The target is a DUF4298 domain-containing protein from Neisseriaceae.

Target sequence: MQDKINQIQDLYRQWQQLQPKLAQAQQDWQQSCAIMQQLNDFYFDGEYREFYEAIENGAKVDLTTQGEYSVMSEDALWNAFHEHQHMAWQRLRSAMAELDPEQ

Starting minibinder sequence: SKEDAKKAIELAEKLVKIVERKNKKGELTPQVKILITIAAETLASLVKNDLKNYFPELQKKVLKELKKALEEAGFDESVIEAVEEAIEELN

Every complex described here is a computed model, and every binding outcome is a prediction drawn from those models rather than a measurement.

## Step 1: Positions 34 and 42

What does I34L+T42S, in the binder's second helix, do to the starting design?

Prediction: The pair is predicted to stabilize the complex and becomes the running best. L34 rests against target Q26, whereas I34 had no lasting contact. S42 drops threonine's methyl group but stays against target A88 and L92. Nearby, binder I38 gains packing with target R91, and binder E41 with target Q30. The helix may sit more snugly, though neither substitution can be credited alone.

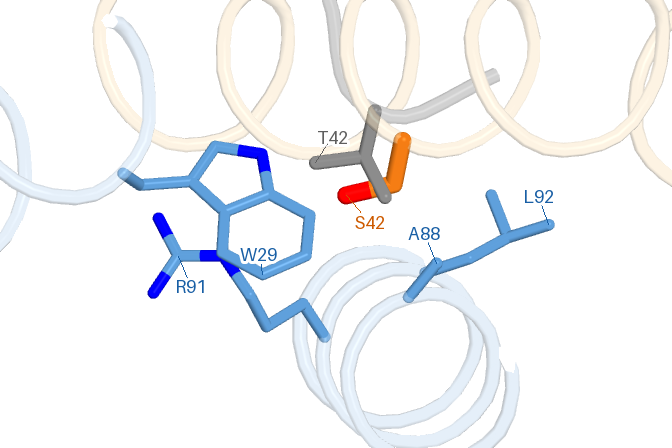
T42S, with the old side chain in gray, the new one in orange, and target W29, A88, R91 and L92 in blue. Each close-up shows one of several predicted models, with close polar atoms joined by dashes; the description keeps to bonds found in a majority of the models.

## Step 2: Positions 14 and 42

How does the running best respond to K14T+S42Y?

Prediction: A large predicted loss, so neither is kept. In the first helix, T14 settles against target M96, which lysine only grazed. Y42 reaches target W29 and R91 as well as A88 and L92, but binder L35 loses target A95 and binder I38 loses target R91. The bulky ring may make its own contacts at the expense of its neighbors' fit.

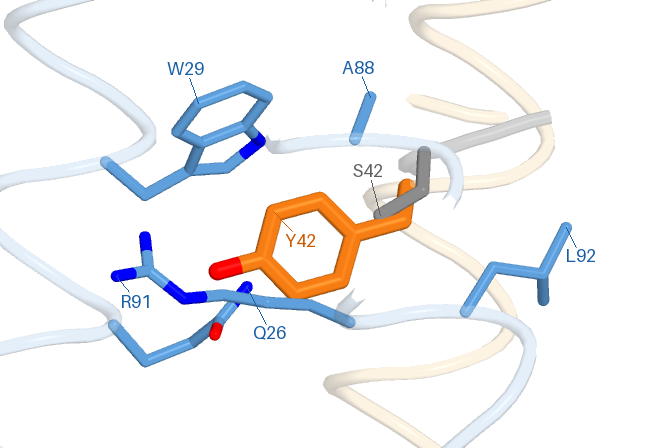
S42Y beside target Q26, W29, A88, R91 and L92.

## Step 3: Positions 38 and 42

What follows from I38R+S42T, a turn apart on the second helix?

Prediction: The design is far less likely to bind, by the model, and is set aside. It cannot be placed reliably on the target, so its new contacts are unknown. I38 lay against target R91 and A95, and arginine there would plausibly bring like charges together. Threonine at 42 was compatible with the starting interface, which casts more suspicion on I38R without isolating it.

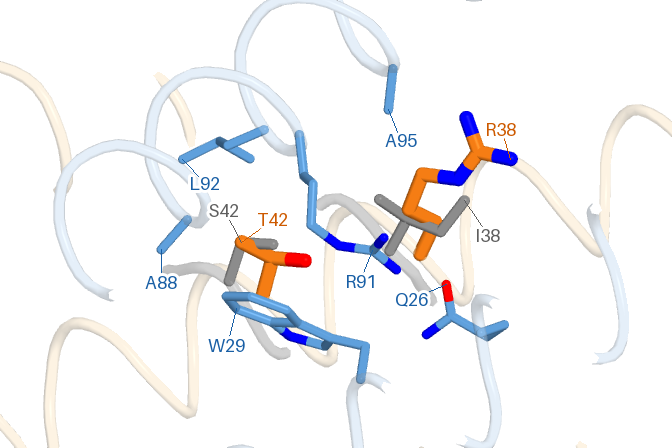
I38R+S42T with target Q26, W29, A88, R91, L92 and A95.

## Step 4: Positions 39 and 41

Does A39V+E41M, which makes the second helix more hydrophobic, change the outlook?

Prediction: Modeled binding is about the same, and the running best stands. V39 packs against target L92, A95 and M96, which alanine only skimmed. M41 stays against target Q30 but gives up glutamate's hydrogen bonds to Q26 and Q30, while binder S45 gains one to target H84. These gains and losses may cancel.

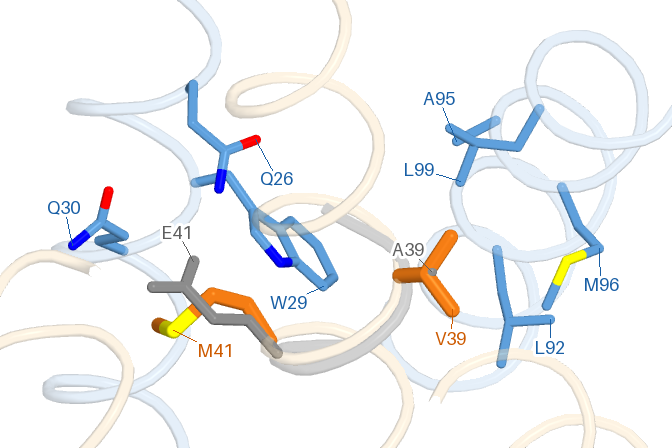
A39V+E41M with target Q26, Q30, L92, A95 and M96.

## Step 5: Positions 43 and 46

What happens when L43V+L46D replaces two leucines of the second helix?

Prediction: The pair is predicted to destabilize the complex and is dropped. V43 still meets target L92. D46 keeps target A88 and W89 and hydrogen-bonds to the latter, but loses Q85. New packing elsewhere, on target W15, L22 and R91, does not compensate. A likely cost is partly burying a charged carboxylate where leucine covered a nonpolar surface.

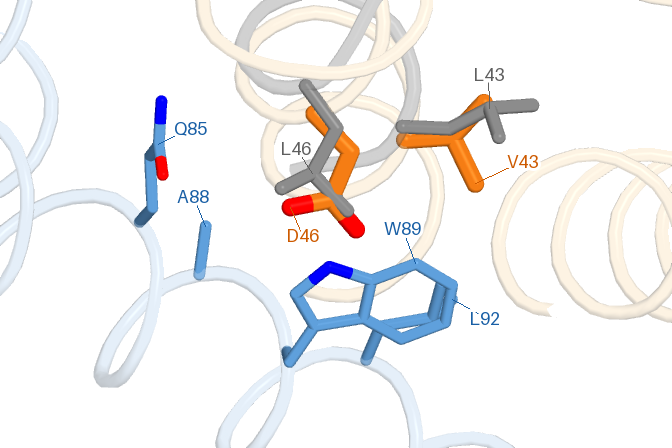
L43V+L46D facing target Q85, A88, W89 and L92.

## Step 6: Positions 18 and 46

How does I18G+L46F fare, removing one side chain and enlarging another?

Prediction: The predicted loss is large, and the running best is unchanged. No dependable bound arrangement emerges, so only the old contacts offer clues. I18, in the first helix, covered target L99, and L46 lay against target Q85, A88 and W89. Glycine could remove packing and loosen its helix, while phenylalanine could crowd target W89.

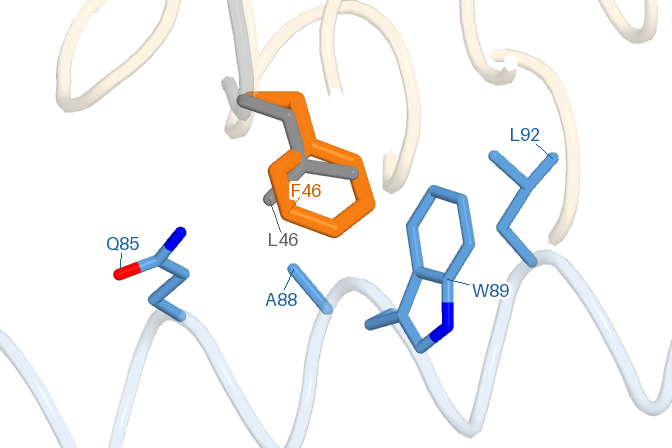
L46F among target Q85, A88, W89 and L92.

## Step 7: Positions 42 and 49

What comes of placing two tyrosines on the second helix with S42Y+N49Y?

Prediction: By the model, this design is less likely to bind, and it is not kept. Y42 retains serine's partners, adds packing with target Q26, W29 and R91, and hydrogen-bonds to Q26 and R91. Y49 lies against target C33 and Q37, where asparagine made little contact, and binder S45 engages target W29. Yet binder I38 again loses target R91. As in step 2, a ring at 42 may disturb the neighboring fit despite the added contacts.

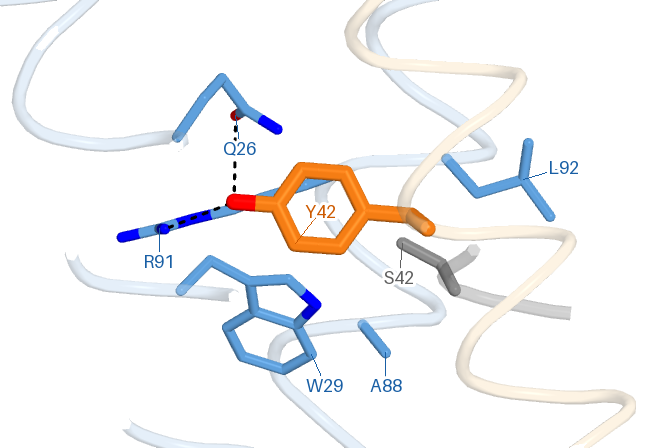
S42Y surrounded by target Q26, W29, A88, R91 and L92.

## Step 8: Positions 18 and 37

What is the effect of I18M+T37M, a methionine in each of the first two helices?

Prediction: There is no clear predicted change, so the pair is not adopted. M18 keeps isoleucine's contact with target L99 and extends to the loop residue D100. M37 only brushes target Q26 and Q30, much as threonine brushed Q26. The extra reach appears to add little here.

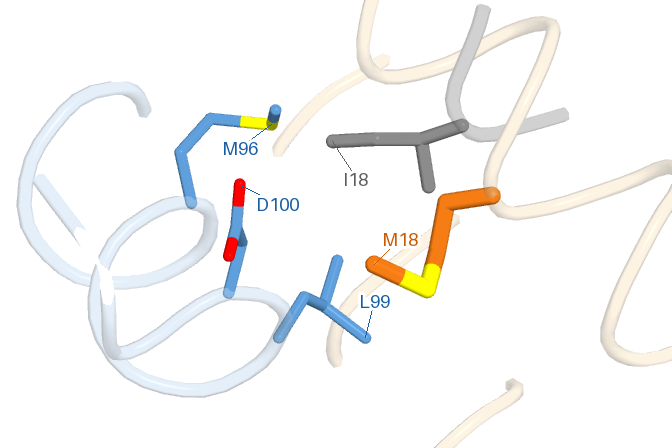
I18M near target M96, L99 and D100.

## Step 9: Positions 18 and 50

Does I18F+D50N, adding a ring and removing a charge, shift the result?

Prediction: The design is about as likely to bind, by the model, and the running best stays. Like methionine, F18 touches target L99 and D100, suggesting room for various large hydrophobic side chains. In the second helix, N50 keeps aspartate's packing on target Q85 and adds a hydrogen bond to it, with no evident net benefit.

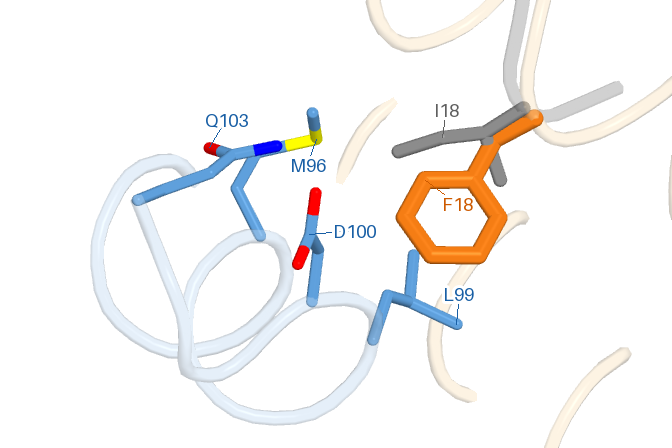
I18F near target M96, L99, D100 and Q103.

## Step 10: Positions 32 and 34

How does the second helix take two polar replacements, V32T+L34T?

Prediction: Predicted stability holds roughly level, and neither is carried forward. Binder position 32 hardly reaches target L99 as either valine or threonine. T34 loses leucine's steady contact with target Q26, which suggests that this contact is not essential in the present design.

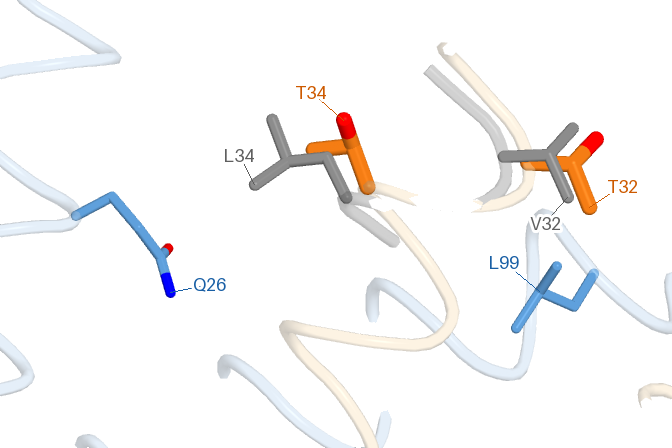
V32T+L34T with target Q26 and L99.

## Step 11: Positions 34 and 42

What does the model make of L34S+S42W?

Prediction: The pair is predicted to destabilize the complex severely and is discarded. The binder's placement is too uncertain to read contacts from. Serine may forfeit leucine's contact with target Q26, but step 10 tolerated that loss. The likelier cause is tryptophan, which would need far more room than S42 occupies against target A88 and L92.

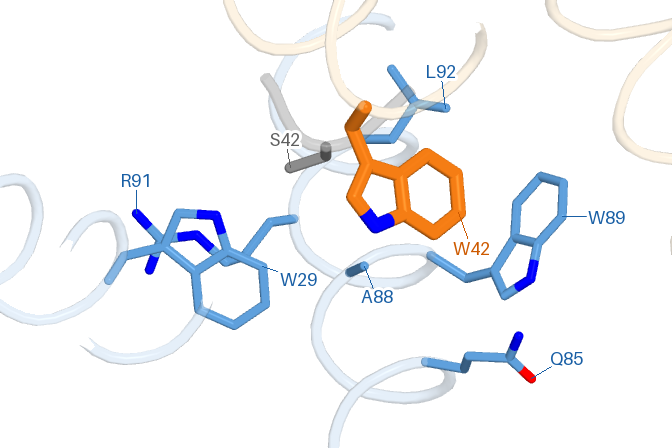
S42W with target W29, A88, W89, R91 and L92.

## Step 12: Positions 18 and 50

Where does I18M+D50Q leave the design?

Prediction: A predicted gain, making this the new running best. M18 again spans target L99 and D100. Q50 keeps the packing on target Q85 and adds a hydrogen bond to target W89. Glutamine is one methylene longer than aspartate or asparagine, neither of which made that bond from here. Since I18M was part of a neutral pair in step 8, D50Q is the more probable contributor, though it is not tested alone.

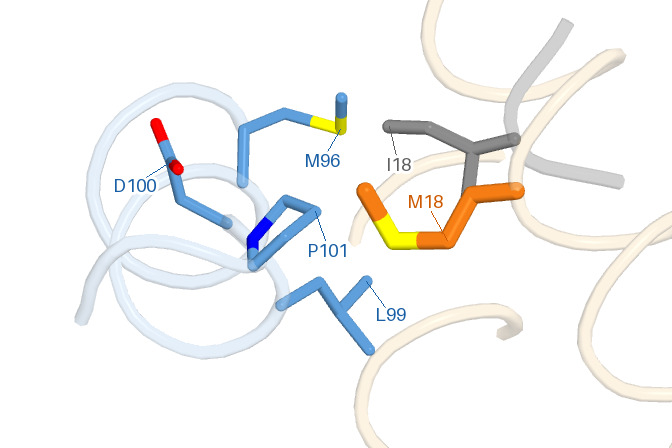
I18M alongside target M96, L99, D100 and P101.

## Step 13: Positions 35 and 38

What happens with L35N+I38Y, on neighboring turns of the second helix?

Prediction: Binding becomes less likely, by the model, so the running best is retained. N35 still meets target E98 and L99 but loses A95. Y38 holds only target R91, whereas isoleucine also touched Q26 and A95. Both positions thus let go of target A95, whose small nonpolar surface probably suits aliphatic partners better than an amide or a broad ring.

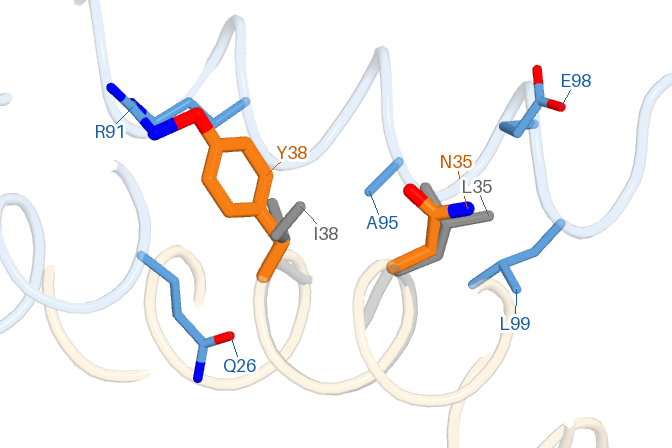
L35N+I38Y opposite target Q26, R91, A95, E98 and L99.

## Step 14: Positions 38 and 41

How does shortening two side chains of the second helix with I38V+E41S turn out?

Prediction: The design is more likely to bind, by the model, and takes over as the running best. V38 preserves isoleucine's contacts with target Q26, R91 and A95. S41 keeps a hydrogen bond to target Q26 but gives up glutamate's bond and packing with Q30. The contacts alone do not explain the gain. Smaller side chains may ease the fit, or serine may cost less to bury than a flexible, charged glutamate.

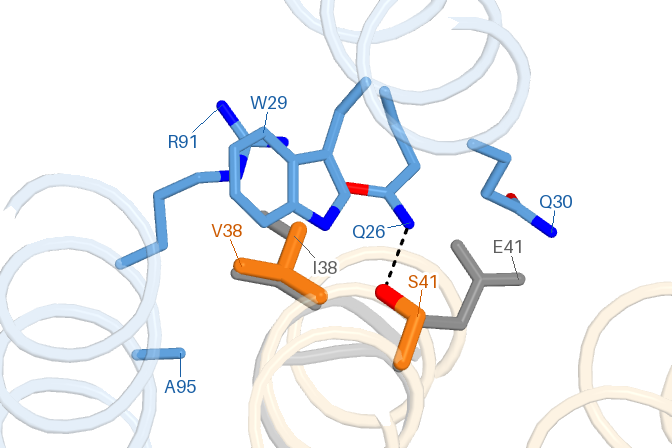
I38V+E41S with target Q26, W29, Q30, R91 and A95.

## Step 15: Positions 7 and 45

What results from K7E+S45A, which reverses a charge and removes a hydroxyl?

Prediction: Neither a gain nor a loss is predicted, and the pair is left behind. In the first helix, E7 packs against target W89, which lysine by now only grazes, and forms a salt bridge with target R93. Binder position 45 remains marginal to the interface, and binder L46 loses target Q85. Water competes for charged groups, which may limit what the salt bridge is worth.

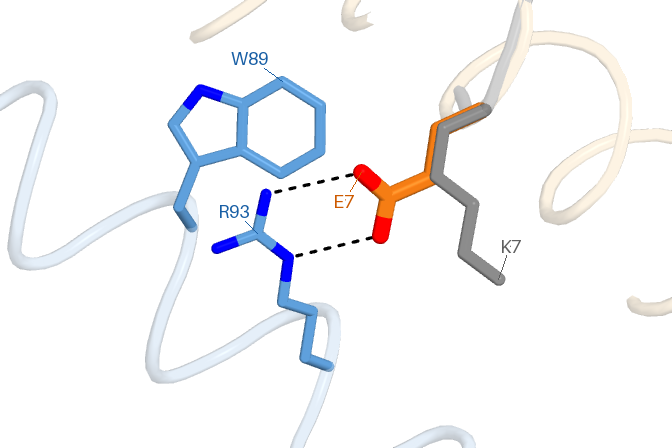
K7E next to target W89 and R93.

## Step 16: Positions 14 and 49

Does K14Q+N49D, making the binder more negative, alter the complex?

Prediction: Its computed stability is essentially unchanged, and the running best remains. Q14, like lysine, scarcely reaches target M96. D49 loses the backbone hydrogen bond between binder N49 and target Q85, and only skims target Q37, H84 and Q85. Both positions seem peripheral enough to tolerate these polar swaps.

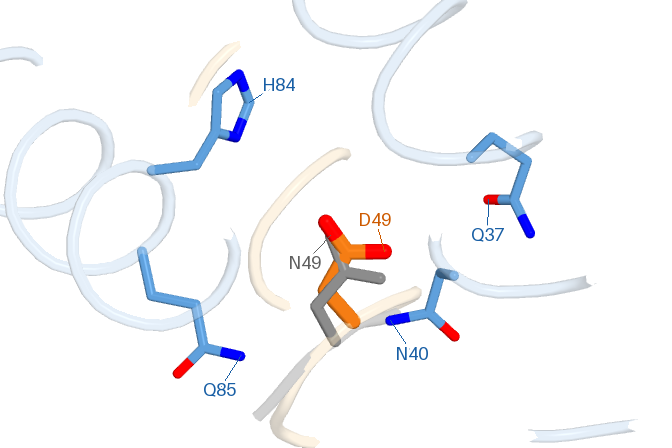
N49D near target Q37, N40, H84 and Q85.

## Step 17: Positions 34 and 50

What is the outcome of L34A+Q50D, toward opposite ends of the second helix?

Prediction: A predicted loss, so neither substitution is kept. A34 gives up the packing that leucine now makes with target L22, A23 and Q26. D50 hydrogen-bonds to target Q85 instead of W89. Binder Q31 also loses target W15, and binder N49 its backbone bond to target Q85, despite new contacts mid-helix with target W29, Q30 and C33. Weaker anchoring at either end could be responsible.

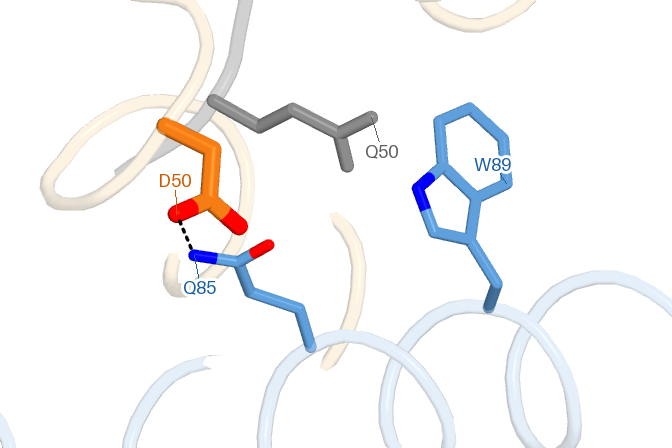
Q50D with target Q85 and W89.

## The overall best design

The design from step 14 is the overall best. It carries I18M+I34L+I38V+E41S+T42S+D50Q and is far more likely to bind than the starting design, by the model, with a confidently predicted interface.

Final sequence: SKEDAKKAIELAEKLVKMVERKNKKGELTPQVKLLITVAASSLASLVKNQLKNYFPELQKKVLKELKKALEEAGFDESVIEAVEEAIEELN

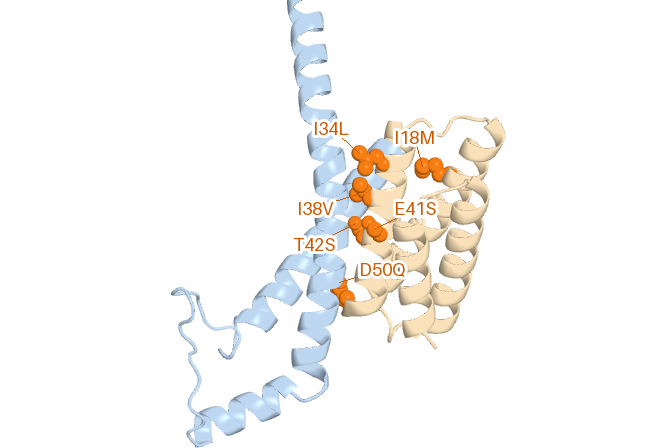
The whole final complex, with the target in pale blue, the binder in pale orange, and side chains that differ from the start as orange spheres.

## What this target wants from a binder

The predictions favor a hydrophobic face laid along target A88, W89, L92, A95, M96 and L99. The binder supplies it through L11, L15 and M18 in the first helix and L35, I36, V38, L43 and L46 in the second. Binder position 18 accepts isoleucine, methionine or phenylalanine, while 35, 38 and 46 appear best kept aliphatic. Binder L34 extends the interface to target L22, A23 and Q26, although threonine is tolerated there in an earlier design.

At the center, the models favor small side chains: serine at binder position 42 against target A88 and L92, and serine at 41 bonding to target Q26. At binder position 50, they favor a glutamine long enough to hydrogen-bond to target W89.

Because substitutions come in pairs, what to avoid is an inference. Predicted losses accompany aromatic rings at binder positions 38, 42 and 46, arginine at 38, aspartate at 46, asparagine at 35, glycine at 18, and shortening 34 and 50 together. Above all, the predictions favor keeping position 42 small, even when a larger side chain would touch more of the target.